The target is the KH-like domain of GTPase Der from Karelsulcia muelleri.

Target sequence: LRIKTSLLNKIILPILNKNPHPSINGKLITIKYCSQIQTYNPQFIFFTNYPNNIKESYKRFIENNIREKFNFTGIPIKILFRLK

Starting minibinder sequence: SLLDPKAKKNYDKLISLVKQIKAAEGKSAELQIDARVAFMAMVDNMKEKGLSKKQIREVGKETEKEARKILKGIGMDDFVDDLMDYVEFAVNN

This is the structural model for those sequences.
Amino acid sequence: LRIKTSLLNKIILPILNKNPHPSINGKLITIKYCSQIQTYNPQFIFFTNYPNNIKESYKRFIENNIREKFNFTGIPIKILFRLK
Amino acid sequence: SLLDPKAKKNYDKLISLVKQIKAAEGKSAELQIDARVAFMAMVDNMKEKGLSKKQIREVGKETEKEARKILKGIGMDDFVDDLMDYVEFAVNN
Repeated sequence: LRIKTSLLNKIILPILNKNPHPSINGKLITIKYCSQIQTYNPQFIFFTNYPNNIKESYKRFIENNIREKFNFTGIPIKILFRLK
Repeated sequence: SLLDPKAKKNYDKLISLVKQIKAAEGKSAELQIDARVAFMAMVDNMKEKGLSKKQIREVGKETEKEARKILKGIGMDDFVDDLMDYVEFAVNN
């Protein structure tokens, strides 16, 4: 199952903006863009200003929303973060 | 061993090639991410320098044509579509 990048951003990015990552050491952490990369197992890349500071609980929050919105329930998915 | 030496040698070759297949898939995933990063940086730089939406879309169209030509026949049209989606995201945000 492949999600078009425009749809992924249209659905997921507003959720993340309404439920932002907690500030860490006074740093505002934002998710700016996301995409599904072309791999056999579903993998999603999220572009953020602080990729190394994303809490595991927030990573699970993102994962759960992807599963719910796009019917990946019971399917292993991988969430990656990169600097933007 | 459970197999004669020739069969064992062929088994070892199989395992070696399976490992290489896994590594190649990992490399492909890394390159796809790096390519996205490079393209997004190029588009962002065009915005920073004040190029118009039309100019940015024009470069996007040329990139699409070249990328589809290079990747023809290997099932990577969705990757190119993802690059074009970023162009529209960038010019509208």

All structures and binding outcomes described here are computed predictions, not measurements.

## Step 1: Positions 3 and 8

If Leu3Met and Lys8Gln are the only differences from the starting binder, does binding remain the same?

Prediction: Yes, roughly. Neither original residue has a steady contact with the target. The variant's placement is uncertain, however, so the tie says little, and the starting design stays.

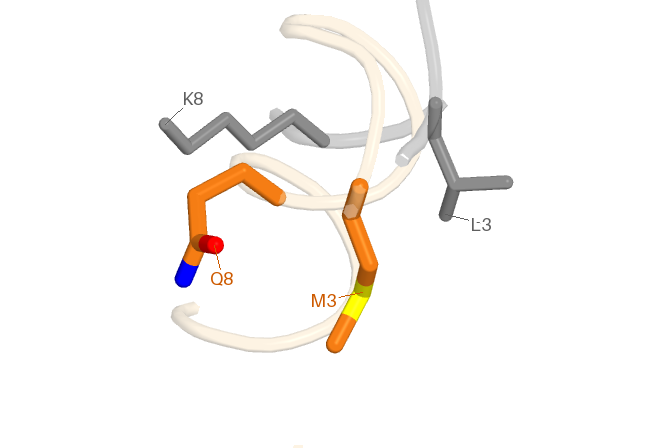
Leu3Met and Lys8Gln, with old side chains gray and new ones orange; target residues, blue in other close-ups, are too distant to appear. Here and below, any dashes link polar atoms that lie close in one sampled model; a bond that most other predictions lack is treated as absent in the text.

## Step 2: Positions 29, 37 and 89

With Ala29Arg, Val37Phe and Phe89Leu, is the binder stronger or weaker?

Prediction: Weaker. In the starting binder, Ala29 grazes target Ile37 and Thr39, Val37 rests against target Phe47, and Phe89 meets target Leu13 and Tyr33. The variant cannot be placed reliably. Crowding along helix 2 or losing an aromatic ring from helix 4 could be responsible.

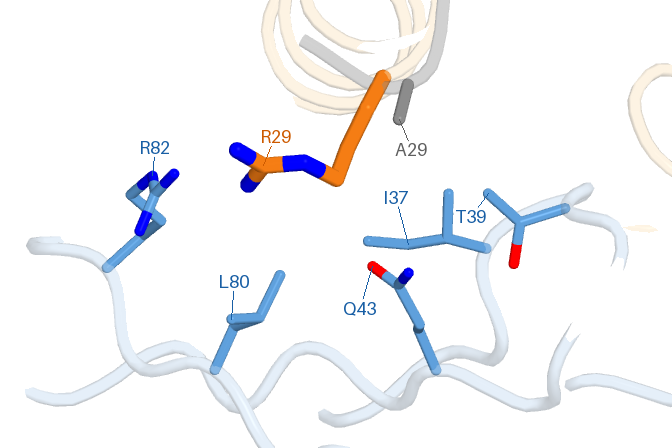
Ala29Arg with target Ile37, Thr39, Gln43, Leu80 and Arg82.

## Step 3: Positions 25 and 86

Would I regret ordering Glu25Ile with Tyr86Lys?

Prediction: Probably; binding gets worse. The binder's loop residue Glu25 only brushes target Tyr40, but Tyr86 in helix 4 packs and hydrogen-bonds with target Tyr33 and Lys84. Lysine removes the ring and may repel that target lysine, although the variant's position is unresolved.

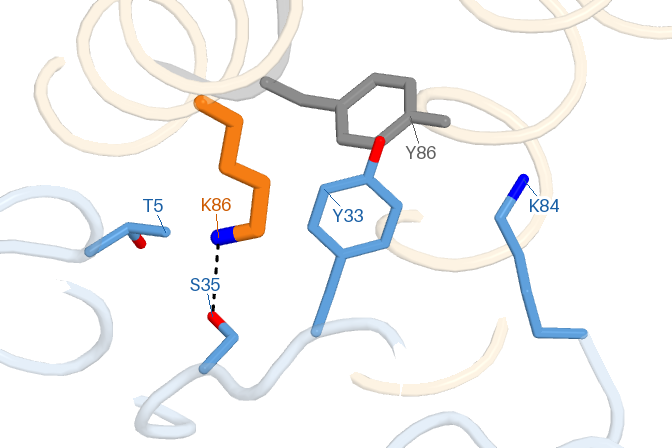
Tyr86Lys with target Thr5, Tyr33, Ser35 and Lys84.

## Step 4: Positions 8 and 85

If only Lys8Gln and Asp85Leu are made, does binding stay the same?

Prediction: No, it increases. Binder position 8, in helix 1, still has no steady contact. In helix 4, Asp85 touches target Thr5 and Ser6 and hydrogen-bonds to the latter's backbone, whereas leucine lies against target Lys4 and Thr5. Nonpolar contact with their carbon atoms may help, but other contacts shift too. Both replacements carry forward.

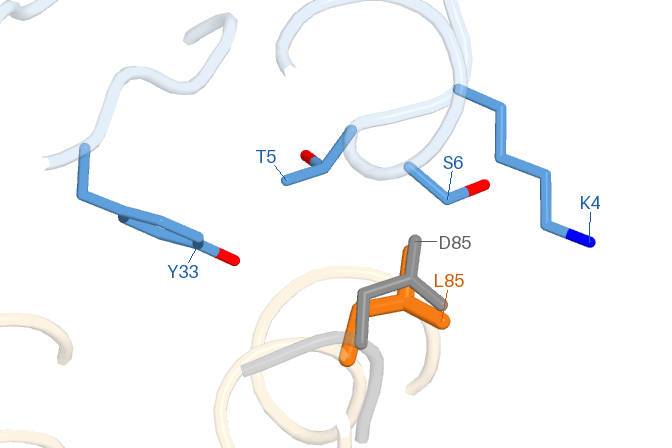
Asp85Leu with target Lys4, Thr5, Ser6 and Tyr33.

## Step 5: Positions 34 and 86

Do Asp34Trp and Tyr86Val make the best design so far a stronger or weaker binder?

Prediction: Weaker. Trp34 in helix 2 adds only glancing contact with target Lys10 and Pro14. Binder Val86 still meets target Tyr33 but lacks tyrosine's packing and hydrogen bond with target Lys84. As in step 3, tyrosine's reach and hydroxyl seem useful.

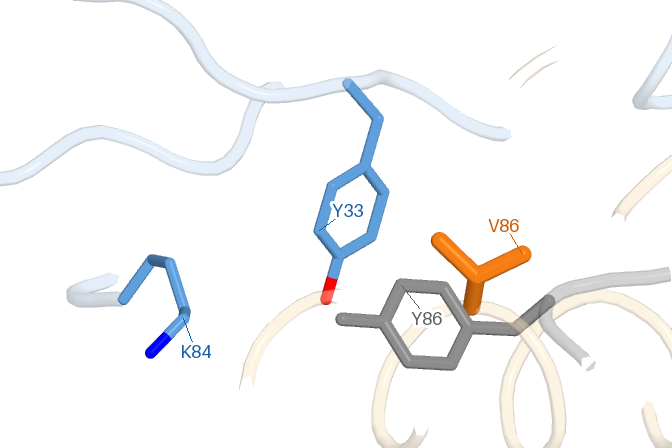
Tyr86Val with target Tyr33 and Lys84.

## Step 6: Positions 30, 32 and 78

Would I regret ordering Glu30Gln, Gln32Gly and Asp78Trp together?

Prediction: Probably; binding gets far worse. Beforehand, binder Glu30 forms a salt bridge with target Arg82, Gln32 contacts target Ile37 and Gln38, and Asp78 touches target Arg2. No dependable arrangement emerges afterward. Removing acids beside arginines may cost attraction, and glycine may loosen helix 2.

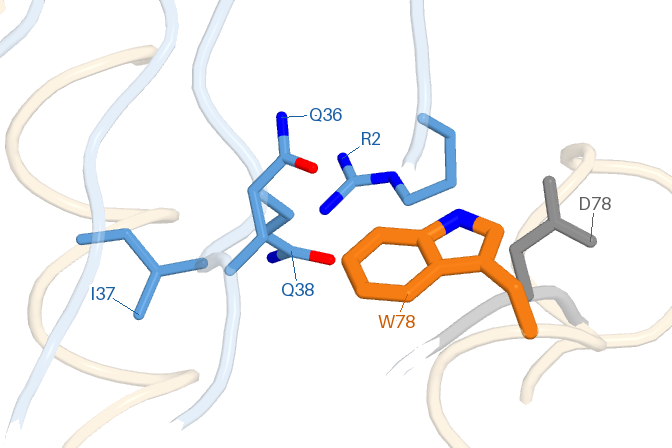
Asp78Trp with target Arg2, Gln36, Ile37 and Gln38.

## Step 7: Positions 79, 82 and 85

With Phe79Leu, Asp82Leu and Leu85Val as the only differences, is binding unchanged?

Prediction: No, it falls sharply. In helix 4 of the best design so far, Phe79 hydrogen-bonds through its backbone to target Gln38, Asp82 bonds to target Thr5 and Ser35, and Leu85 touches target Lys4 and Thr5. Leucine cannot supply aspartate's side-chain hydrogen bonds, a plausible cause, though the new geometry is uncertain.

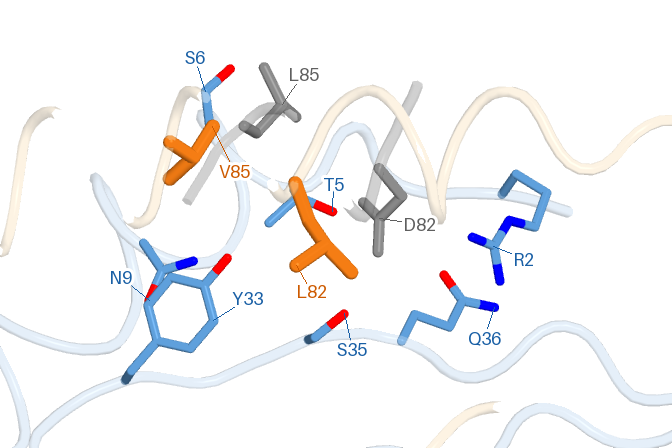
Asp82Leu and Leu85Val with target residues including Arg2, Thr5 and Ser35.

## Step 8: Positions 30, 32 and 85

Would you call the binder stronger or weaker after Glu30Trp, Gln32Asp and Leu85Tyr?

Prediction: Much stronger. Binder position 30 trades its salt bridge with target Arg82 for packing, perhaps because aromatic rings pair well with arginine. Binder Asp32 keeps the contact with target Ile37 and the hydrogen bond to the target's Gln38 backbone. Binder Tyr85 leaves target Lys4, keeps Thr5 and reaches Ser6 and Tyr33. All three carry forward, with their contributions unseparated.

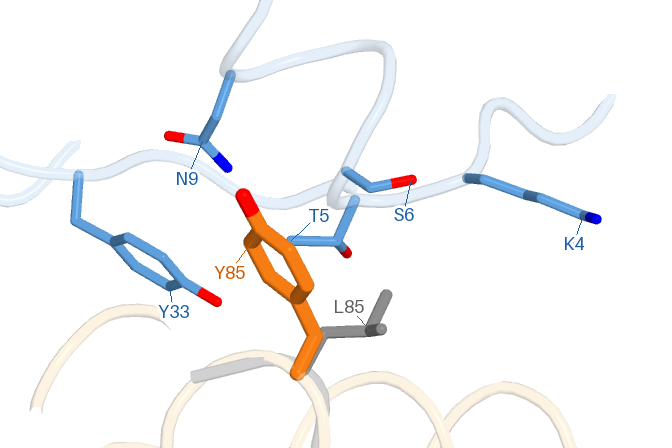
Leu85Tyr with target Lys4, Thr5, Ser6, Asn9 and Tyr33.

## Step 9: Positions 25 and 85

Is Glu25Lys with Tyr85Asp an order I would regret?

Prediction: No, binding improves. Binder position 25 has no steady contact either way. The restored Asp85 gives up target Tyr33 but regains its hydrogen bond to the target's Ser6 backbone, while binder Ile33 gains target Ile45. Since removing this aspartate accompanies a gain in step 4, its value may depend on context, or the partner replacements may matter more. Both replacements are kept.

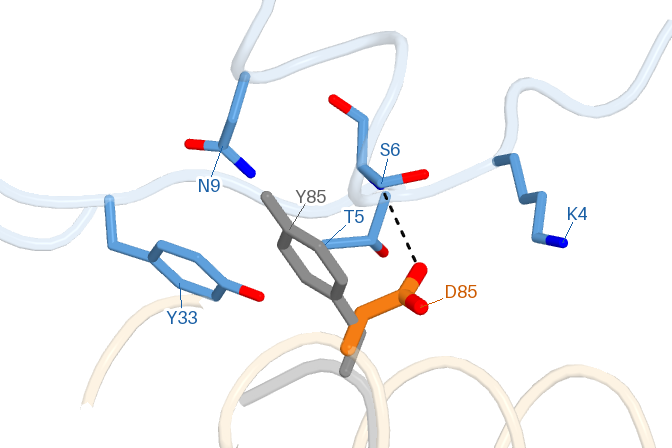
Tyr85Asp with target Lys4, Thr5, Ser6, Asn9 and Tyr33.

## Step 10: Positions 30 and 32

If Trp30Lys and Asp32Gln are the only differences from the best design so far, does binding hold steady?

Prediction: Yes, approximately. Binder Lys30 loses contact with target Arg82, while Gln32 preserves the bond to the target's Gln38 backbone and adds packing there. Gains may offset losses, and tryptophan appears dispensable in this combination. Neither replacement is kept.

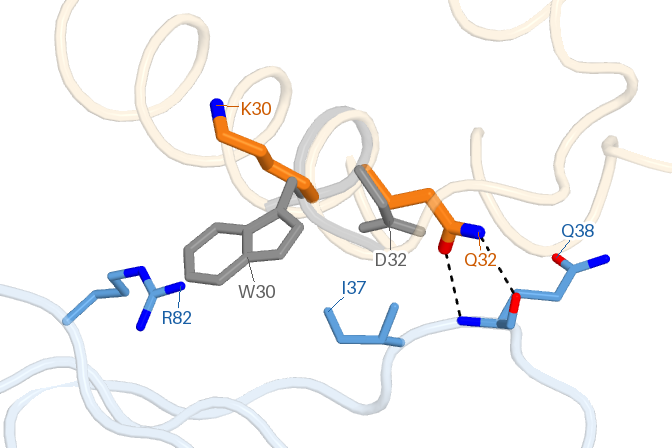
Asp32Gln and Trp30Lys with target Ile37, Gln38 and Arg82.

## Step 11: Positions 76 and 82

Do Met76Ile and Asp82Ser give a stronger or weaker binder?

Prediction: Weaker. The binder's loop residue Met76 rests on target Gln38, which isoleucine hardly reaches. Binder Ser82 loses aspartate's salt bridge to target Arg2 and hydrogen bond to target Thr5. Together with step 7, this suggests that an acid suits position 82.

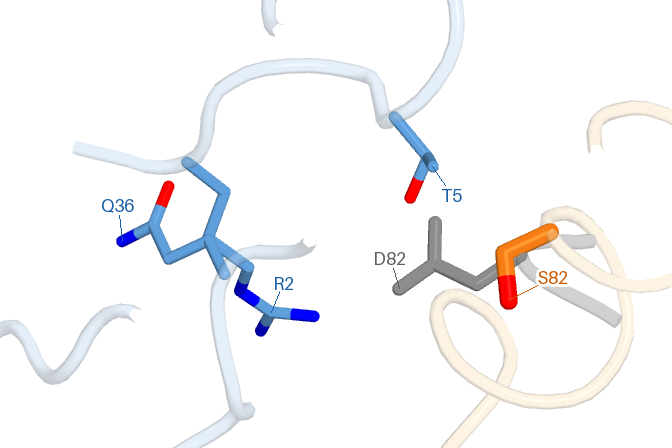
Asp82Ser with target Arg2, Thr5 and Gln36.

## Step 12: Positions 78 and 86

Would I regret ordering Asp78Asn with Tyr86His?

Prediction: Probably; binding becomes much worse. Neutral Asn78 gives up the binder's salt bridge from this position to target Arg2. Binder His86 retains packing with target Tyr33 but loses the hydrogen bond there and its contacts with target Lys84. The smaller ring may be unable to span both, though either replacement could contribute.

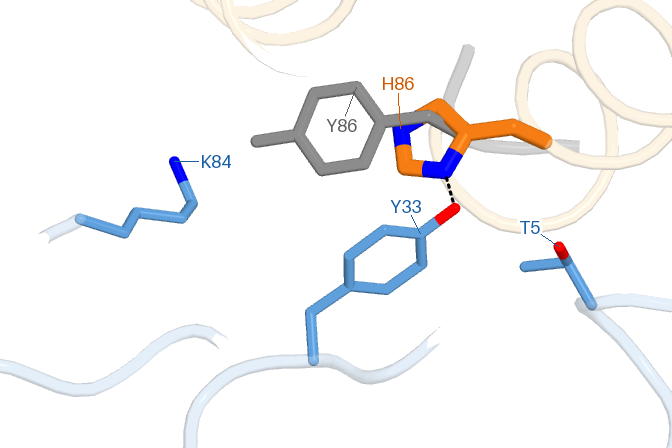
Tyr86His with target Thr5, Tyr33 and Lys84.

## Step 13: Positions 26 and 78

Does binding remain the same with just Gly26Asn and Asp78Pro?

Prediction: Yes, about the same. Binder loop position 26 skims target Gln38 either way. Binder Pro78 loses the salt bridge but lies against target Arg2 and Gln38, suggesting that packing can stand in for charge here. The best design so far stays.

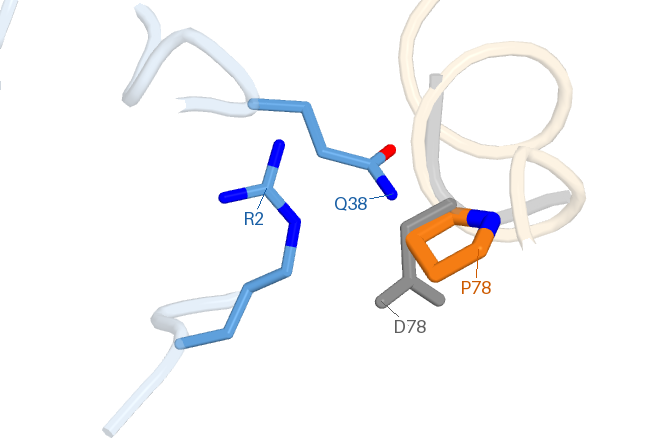
Asp78Pro with target Arg2 and Gln38.

## Step 14: Positions 36, 78 and 79

Is the binder stronger or weaker with Arg36Thr, Asp78Tyr and Phe79Ser?

Prediction: Far weaker. Arg36 in helix 2 leans on target Ile37, whereas threonine merely grazes target Phe47. Binder positions 78 and 79 let go of target Arg2 and Gln38, and binder Asp32 loses its contacts too. The hold around target Ile37 and Gln38 appears to unravel.

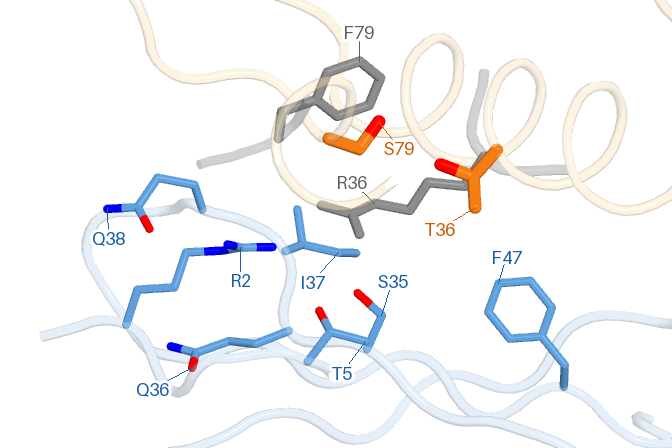
Arg36Thr and Phe79Ser with target residues including Arg2, Ile37, Gln38 and Phe47.

## Step 15: Positions 36 and 79

Is Arg36Gly with Phe79Met something I would regret ordering?

Prediction: Probably; binding is far worse. The original binder residues contact target Ile37 and Gln38, respectively, and the variant has no trustworthy placement. Glycine removes a long side chain and may destabilize helix 2. Binder Phe79 bonds through its backbone, so the contacts do not explain what its ring contributes.

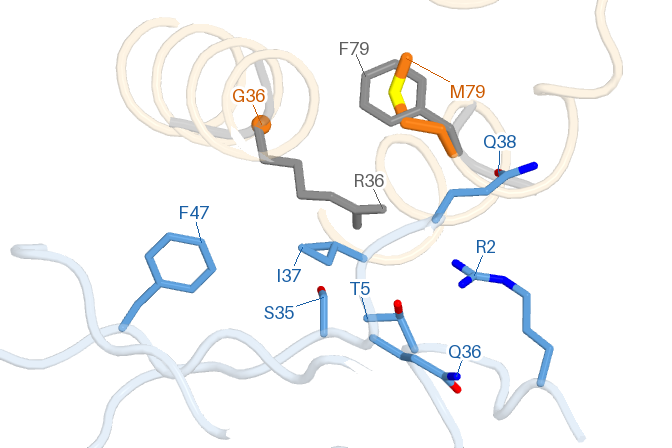
Arg36Gly and Phe79Met laid onto the earlier design's pose, with target residues including Arg2, Ile37 and Gln38.

## Step 16: Positions 29 and 36

If Ala29Glu and Arg36Met are the only replacements, is binding unchanged?

Prediction: No, it drops greatly. Binder position 29 remains marginal, brushing target Ile37. Binder Met36 removes a positive charge near target Arg2 but makes no steady contact, and binder Trp30 and Asp32 lose their earlier partners. Arginine's packing may outweigh any repulsion, although it is never replaced alone.

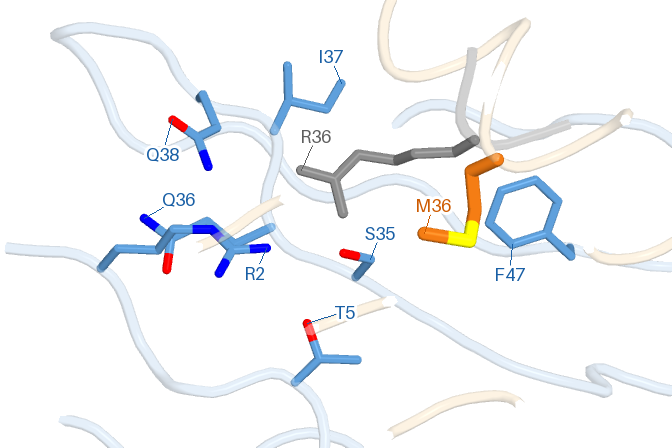
Arg36Met with target residues including Arg2, Ser35 and Ile37.

## Step 17: Positions 32 and 44

Would you call the binder stronger or weaker with Asp32Val and Asp44Gln?

Prediction: Much weaker. In helix 2, Asp32 hydrogen-bonds to the target's Gln38 backbone, and Asp44 forms a salt bridge with target Lys84. Valine's side chain cannot hydrogen-bond and glutamine is uncharged, so either loss may matter. How this variant would sit is unclear.

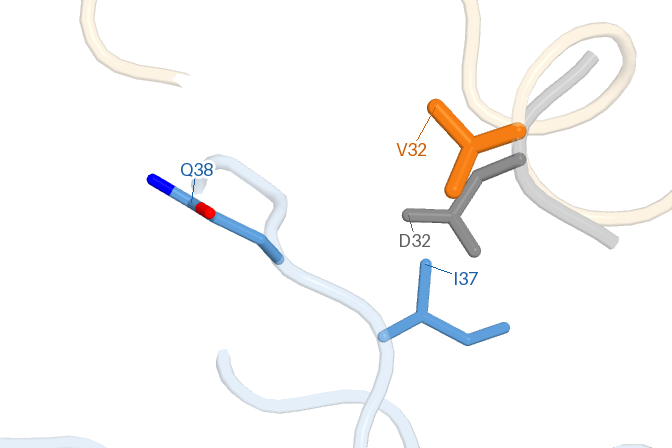
Asp32Val with target Ile37 and Gln38.

## What does this target want from a binder?

The best design overall comes from step 9 and is predicted to bind far better than the start, with a confidently modelled interface. It carries Lys8Gln, Glu25Lys, Glu30Trp and Gln32Asp, with position 85 back at aspartate.

Final sequence: SLLDPKAQKNYDKLISLVKQIKAAKGKSAWLDIDARVAFMAMVDNMKEKGLSKKQIREVGKETEKEARKILKGIGMDDFVDDLMDYVEFAVNN

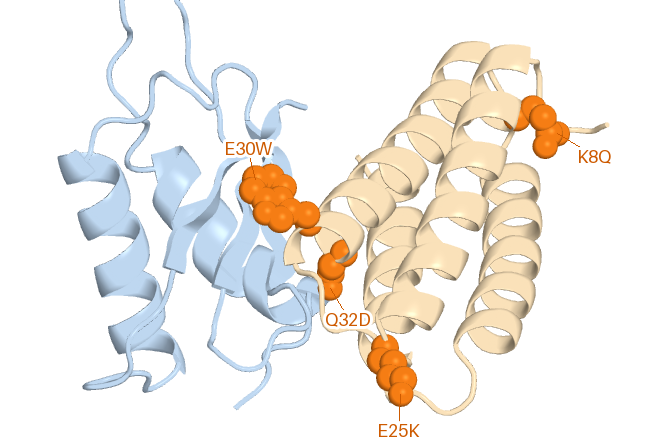
The final complex, with the target pale blue, the binder pale orange and side chains that differ from the start as orange spheres.

On binder helix 2, the predictions favor aspartate or glutamine at 32 to bond with the target's Gln38 backbone, arginine at 36 against target Ile37, and an acid at 44 facing target Lys84. Binder Trp30 suits target Arg82 but seems optional. Binder Ile33 and Met40, never varied, supply nonpolar packing, and loop residue Met76 covers target Gln38.

On helix 4, they favor Asp82 facing target Arg2 and Thr5, Tyr86 spanning target Tyr33 and Lys84, and Phe89 against target Leu13 and Tyr33. Position 85 accommodates aspartate, leucine or tyrosine, and position 78 accepts aspartate or proline.

The predictions disfavor replacing binder Arg36 or Tyr86, removing the acid at 82, and putting glycine or valine at 32. Because every step combines replacements, each of these preferences remains an inference.